A minibinder against SarZ

We start with a 93-residue minibinder that rests mainly through helices 1 and 4 on its target, the HTH-type transcriptional regulator SarZ from Bacteroidota. Every structure and change in binding here comes from computation, not measurement.

Target: MKIEKEIKHNFSSPQQRALTNIIFTSNWVLNRIASALKPTNLSLQQFNVLSILYGQPDYTASVNLITDRLIDRMPNTSRLLNKLMEKGLIEKEKNSTDLRVVSIKLTKNGVILKKKARTIIDSILVNLTNEEANSLNEMLEKVRD

Starting design: SPFDSLELLFIKIVTENARNFLVSKGAEKEFKKLAKDVEKAFDKHDLDAVVKGLKDLKKLAKEVVDDEDDNKYYLFRQSYKRFKLFLGGDDDD

On binder helix 1, L9 meets a largely hydrophobic patch and N17 makes hydrogen bonds. On helix 4, N71, Y74 and L75 gather around target L44. Each variant mutates the binder, building on the best design so far.

1. E16→K + L75→T. E16 sits near the like charge of target E6, and L75 rests on target L30, N31 and L44. Predicted affinity is lower, and no reliable pose emerges. Losing hydrophobic contact may outweigh any benefit from reversing the charge.

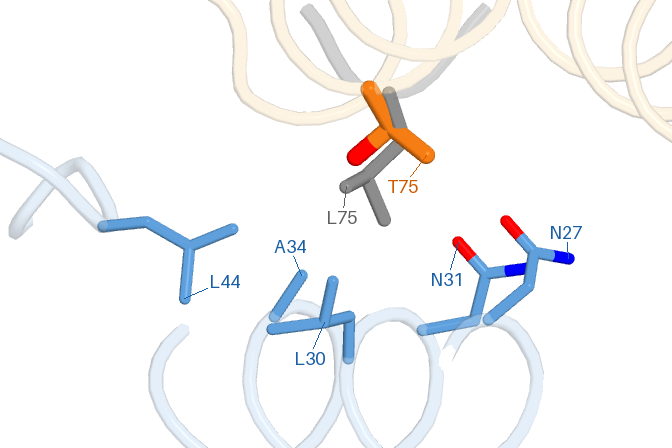
L75→T beside target L30, N31 and L44, with the old side chain gray, the new one orange and target residues blue. These views use one predicted model apiece and draw its polar contacts as dashes; the text follows the consensus of the predictions, so the two can differ.

2. D69→Q. This loop aspartate forms salt bridges with target R79 and K83. The mutation is predicted to diminish binding. The binder's placement becomes uncertain, plausibly because a neutral amide cannot replace the charge attraction.

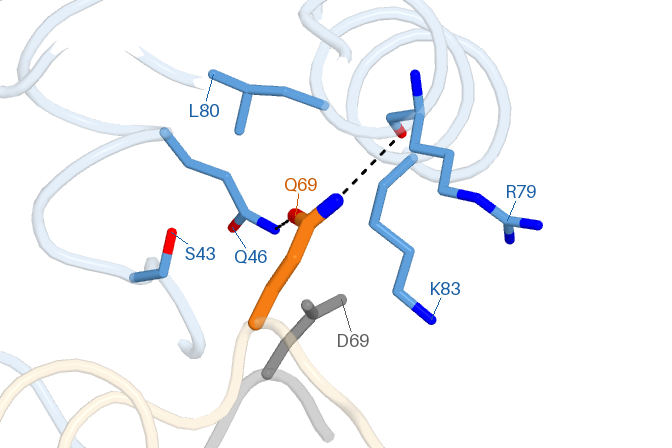
D69→Q near target R79 and K83.

3. K12→E + I13→W + Y74→F. K12 touches target E6, I7 and F24; I13 meets target N27; Y74 hydrogen-bonds to target D72. This is a poorer predicted binder, with no dependable pose. Repulsion from target E6, tryptophan's bulk or the missing hydroxyl could each contribute.

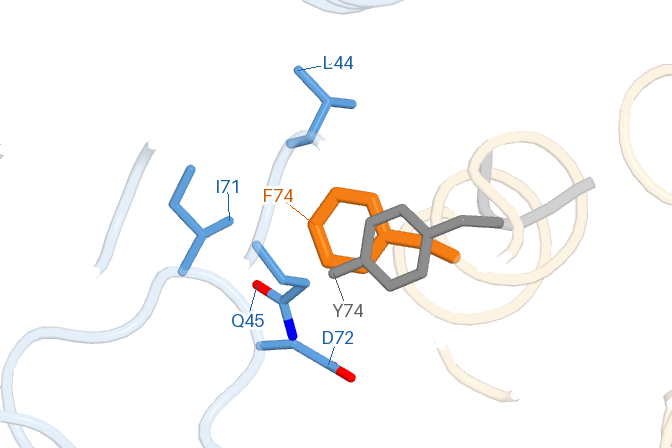
Y74→F near target L44, Q45 and D72.

4. L75→K + R82→K. L75 lies against target L30 and L44, while R82 pairs with target D72. The variant is predicted to bind worse and cannot be placed confidently. A charge among leucines is a likely cost.

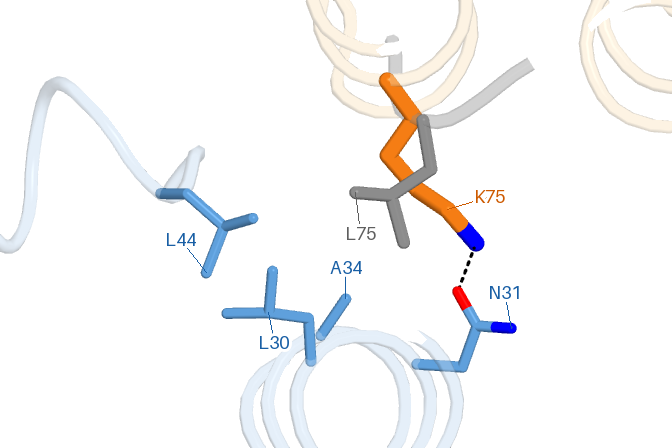
L75→K near target L30, N31 and L44.

5. Y74→Q + L75→F. Both original residues touch target L44, and Y74 also reaches target Q45 and D72. Predicted affinity falls. Without a trustworthy pose, we can only suspect that glutamine covers too little surface or phenylalanine crowds the site.

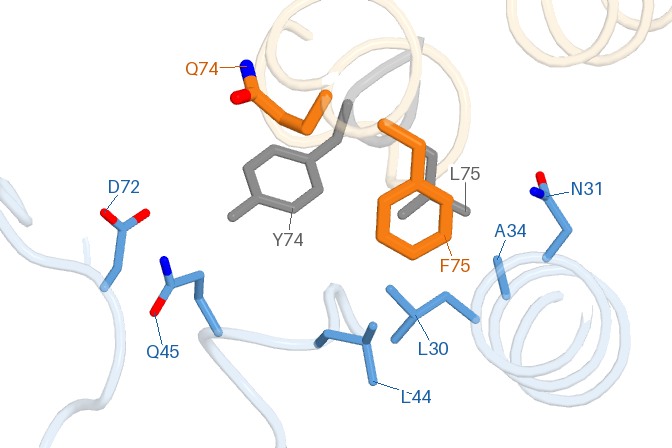
Y74→Q + L75→F near target L30, L44, Q45 and D72.

6. L9→V + E16→D. L9 contacts target T20, I23 and F24, and E16 neighbours target E6. The modelled interface improves, and we keep both mutations. V9 retains those partners and adds target I7, binder L8 also reaches I7, and binder I13 gains target I23 and F24. D16 still faces a like charge. Shorter side chains may let the helix settle closer.

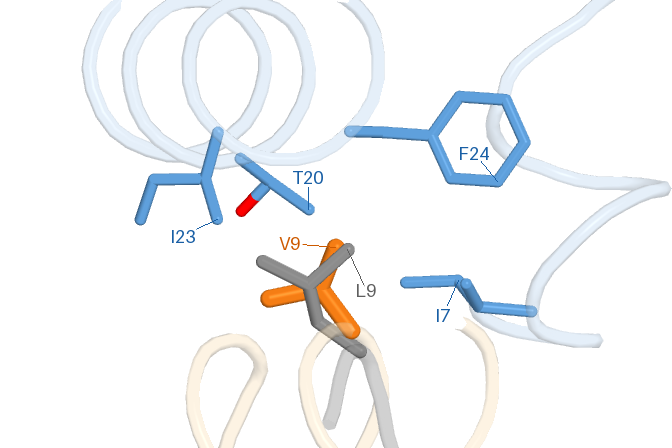
L9→V among target I7, T20, I23 and F24.

7. F10→L + N20→H + R82→F. F10 leans on target I23, N20 hydrogen-bonds to target N31, and R82 pairs with target D72. Together they are predicted to diminish binding. L10 only grazes I23, H20 touches N31 without the hydrogen bond, and F82 has no lasting partner. Any of these losses could matter.

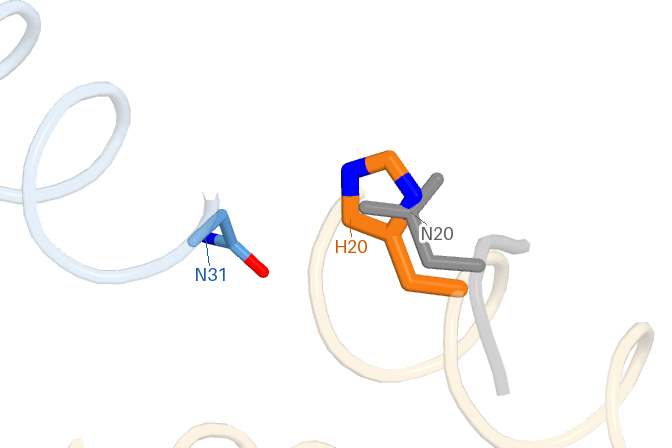
N20→H beside target N31.

8. I13→Q + N71→F. I13 contacts target I23, F24 and N27, while N71 hydrogen-bonds to the target backbone at L42 and L44. Predicted affinity is far lower, with no reliable pose. Phenylalanine cannot make those bonds, and glutamine probably suits the hydrophobic patch poorly.

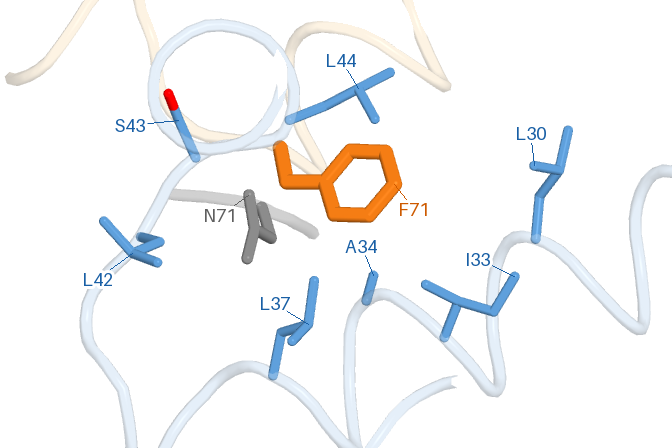
N71→F near target A34, L42, S43 and L44.

9. N71→D. Besides its backbone bonds, N71 nestles against target A34, S43 and L44. Predicted binding is about the same, so asparagine stays. D71 keeps the packing and the L44 bond but loses the L42 bond. Elsewhere, binder N20 loses its bond to target N31, while binder D67 gains a salt bridge to target K83, perhaps compensating.

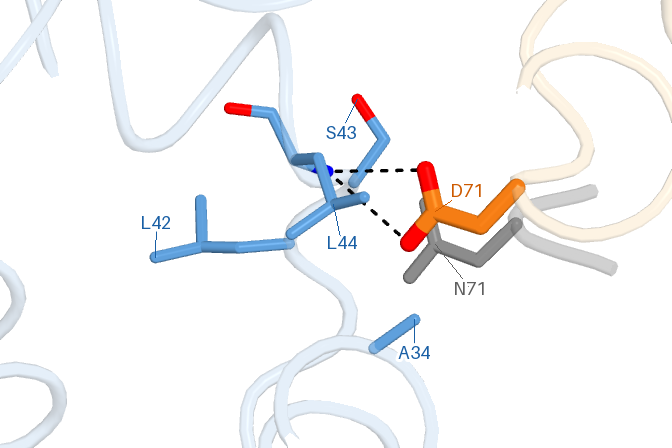
N71→D beside target A34, L42, S43 and L44.

10. L8→E + E68→M + R82→V. L8 rests on target I7 and H9, E68 brushes target R79, and R82 pairs with target D72. The modelled interface deteriorates. E8 adds a hydrogen bond to H9 and M68 remains peripheral, but V82 loses the salt bridge and binder I13 leaves target F24. Those losses may be responsible.

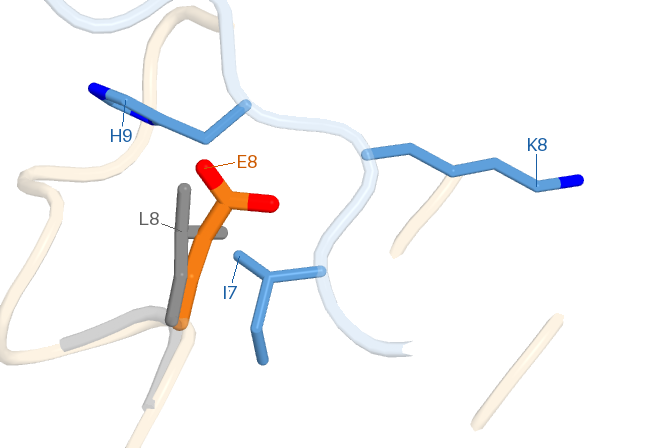
L8→E beside target I7, K8 and H9.

11. I13→K + N17→T + D69→S. I13 sits on target I23 and F24, N17 hydrogen-bonds to target N27 and N31, and D69 bridges target R79 and K83. This variant is predicted to bind far worse. Its pose is uncertain, plausibly because hydrophobic, polar and charged anchors all change at once.

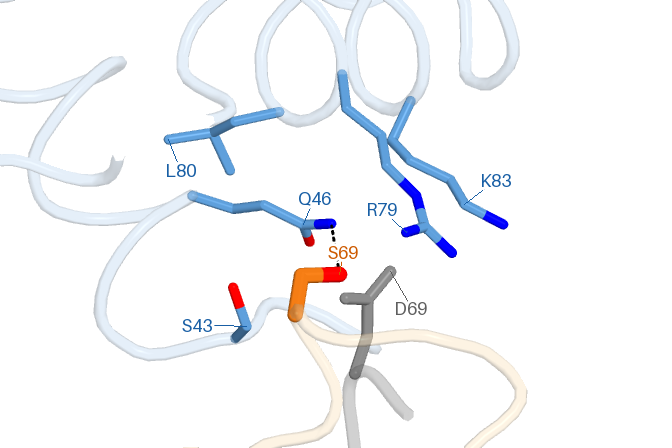
D69→S near target R79 and K83.

12. D70→N. This loop residue has no stable contact with the target. Predicted affinity hardly moves, and we retain aspartate. Asparagine finds no partner either, which probably explains the contrast with its binder neighbour D69.

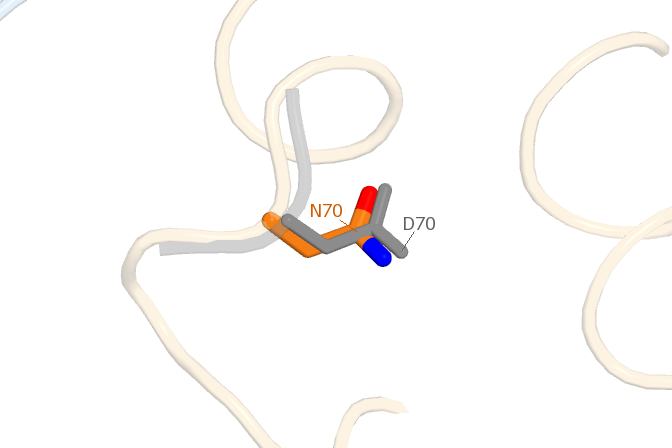
D70→N, with no target residue close enough to draw.

13. S5→P. S5 touches target H9, F11 and Q16. The result is a comparable predicted binder, so serine stays. P5 keeps H9 and Q16 but loses F11; proline may be tolerated so near the start of a helix.

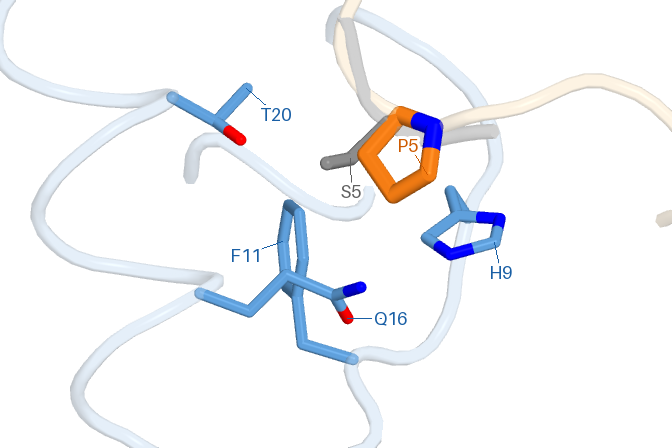
S5→P near target H9, F11 and Q16.

14. F42→R. On helix 2, F42 makes no persistent target contact. The mutation is predicted to boost binding, and we carry it forward. R42 lies near target K8, another positive charge, so the contacts do not explain the gain.

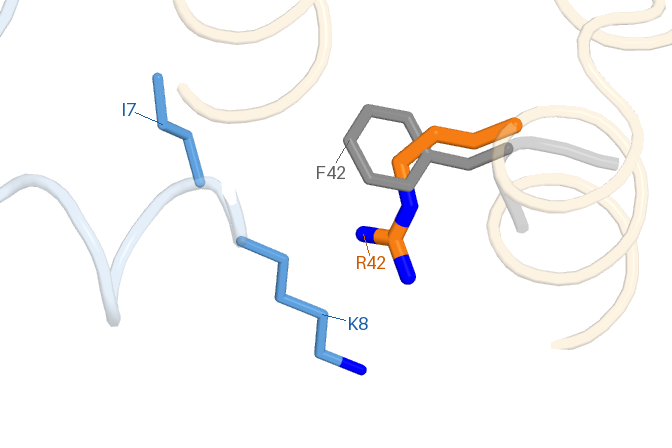
F42→R near target I7 and K8.

15. V9→L + D16→T + L75→V. V9 contacts target I7, T20, I23 and F24; D16 neighbours target E6; L75 spans target L30, N31 and L44. The modelled interface deteriorates sharply. L9 loses I7, T16 has no regular partner, and V75 reaches only L30. Packing probably suffers on both helices.

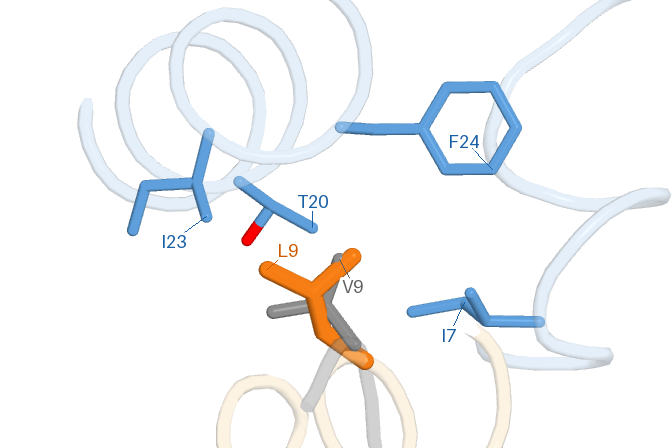
V9→L among target I7, T20, I23 and F24.

16. F3→L + F10→H + K72→D. F3 skims target H9, F10 rests on target I23, and K72 just reaches target S35. Predicted affinity is higher, and all three join the best design so far. L3 makes no lasting contact, H10 keeps I23, and binder D72 forms a salt bridge with target K38. That pairing is a likely contributor, though it is not tested alone.

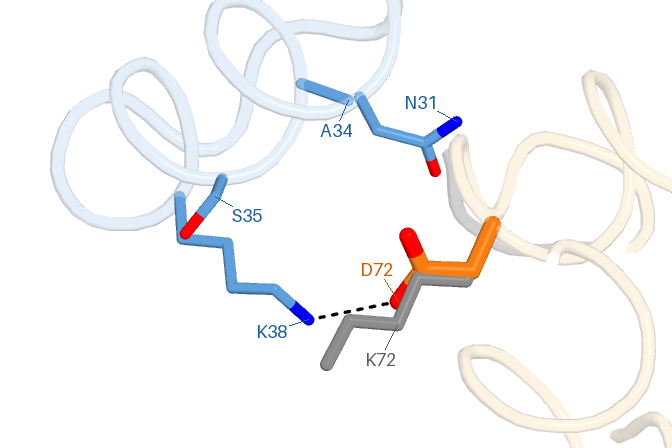
K72→D near target S35 and K38.

17. H10→F. H10 lies against target I23. Predicted binding is essentially unchanged, and histidine stays. Phenylalanine makes the same contact, suggesting that the previous gain comes from binder position 3, position 72 or both.

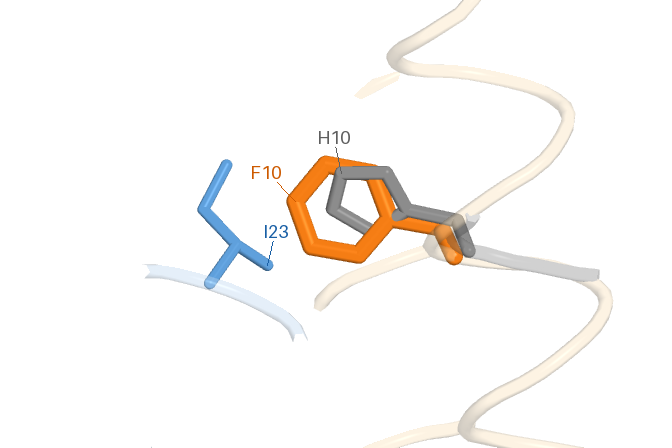
H10→F beside target I23.

18. S5→D + L8→S + N71→M. S5 hydrogen-bonds to target Q16, L8 touches target I7 and H9, and N71 bonds to the backbone of target L42 and L44. This is a far poorer predicted binder. D5 bonds instead to target H9 and T20, and S8 keeps its partners. M71 loses the backbone bonds, and both it and binder L75 leave target L44, which may be the main damage.

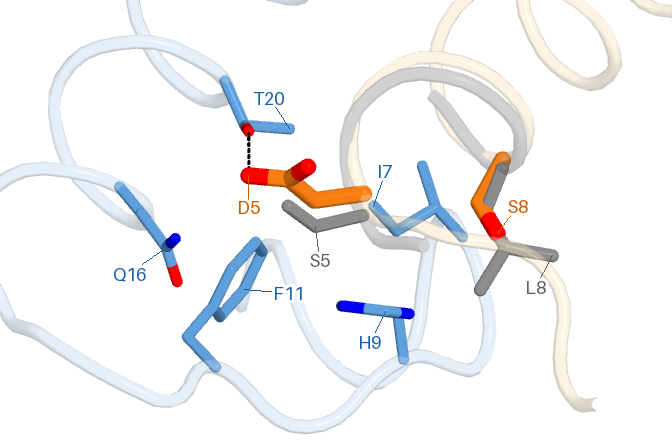
S5→D + L8→S near target I7, H9, Q16 and T20.

19. N17→L. N17 hydrogen-bonds to target N27 and N31. This mutation alone is predicted to diminish binding greatly. Leucine scarcely reaches either residue. It is similar in size to asparagine, so the missing amide is the likely cause.

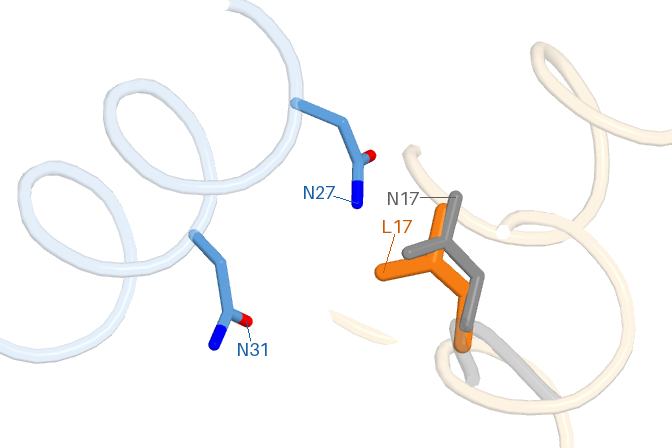
N17→L beside target N27 and N31.

The best design overall is variant 16, which carries F3→L + L9→V + F10→H + E16→D + F42→R + K72→D. It is predicted to bind far better than the start, and its interface is modelled with confidence.

Final design: SPLDSLELVHIKIVTDNARNFLVSKGAEKEFKKLAKDVEKARDKHDLDAVVKGLKDLKKLAKEVVDDEDDNDYYLFRQSYKRFKLFLGGDDDD

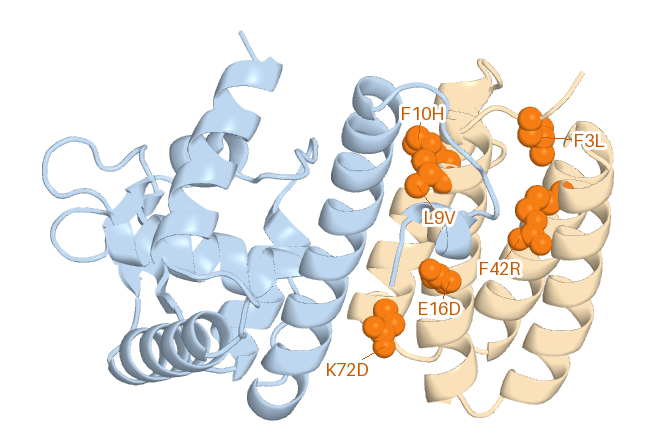
The final complex, with the target pale blue, the binder pale orange and side chains that differ from the start as orange spheres.

So what does SarZ want from a binder? On helix 1, the predictions favor compact hydrophobic residues, V9 and I13, against target I23 and F24. They also favor an amide at binder position 17 to meet target N27 and N31, the clearest requirement from any single mutation. On helix 4, they favor a short polar side chain at 71 to bond with the target backbone, and Y74 and L75 around target L44, although the evidence for these last two comes from combined mutations.

Acidic binder residues appear to suit the target's basic ones, with D69 facing target R79 and K83, and binder D72 facing target K38. Binder R42 is favored for reasons that remain unclear. Every variant replacing binder R82 has lower predicted affinity, but none isolates it, and its salt bridge is absent from the final model. Binder positions 5, 10 and 70 allow some latitude. The predictions argue against neutralizing 69 or making 17 hydrophobic and, less directly, against bulky side chains at 71 or polar ones at 13 and 75.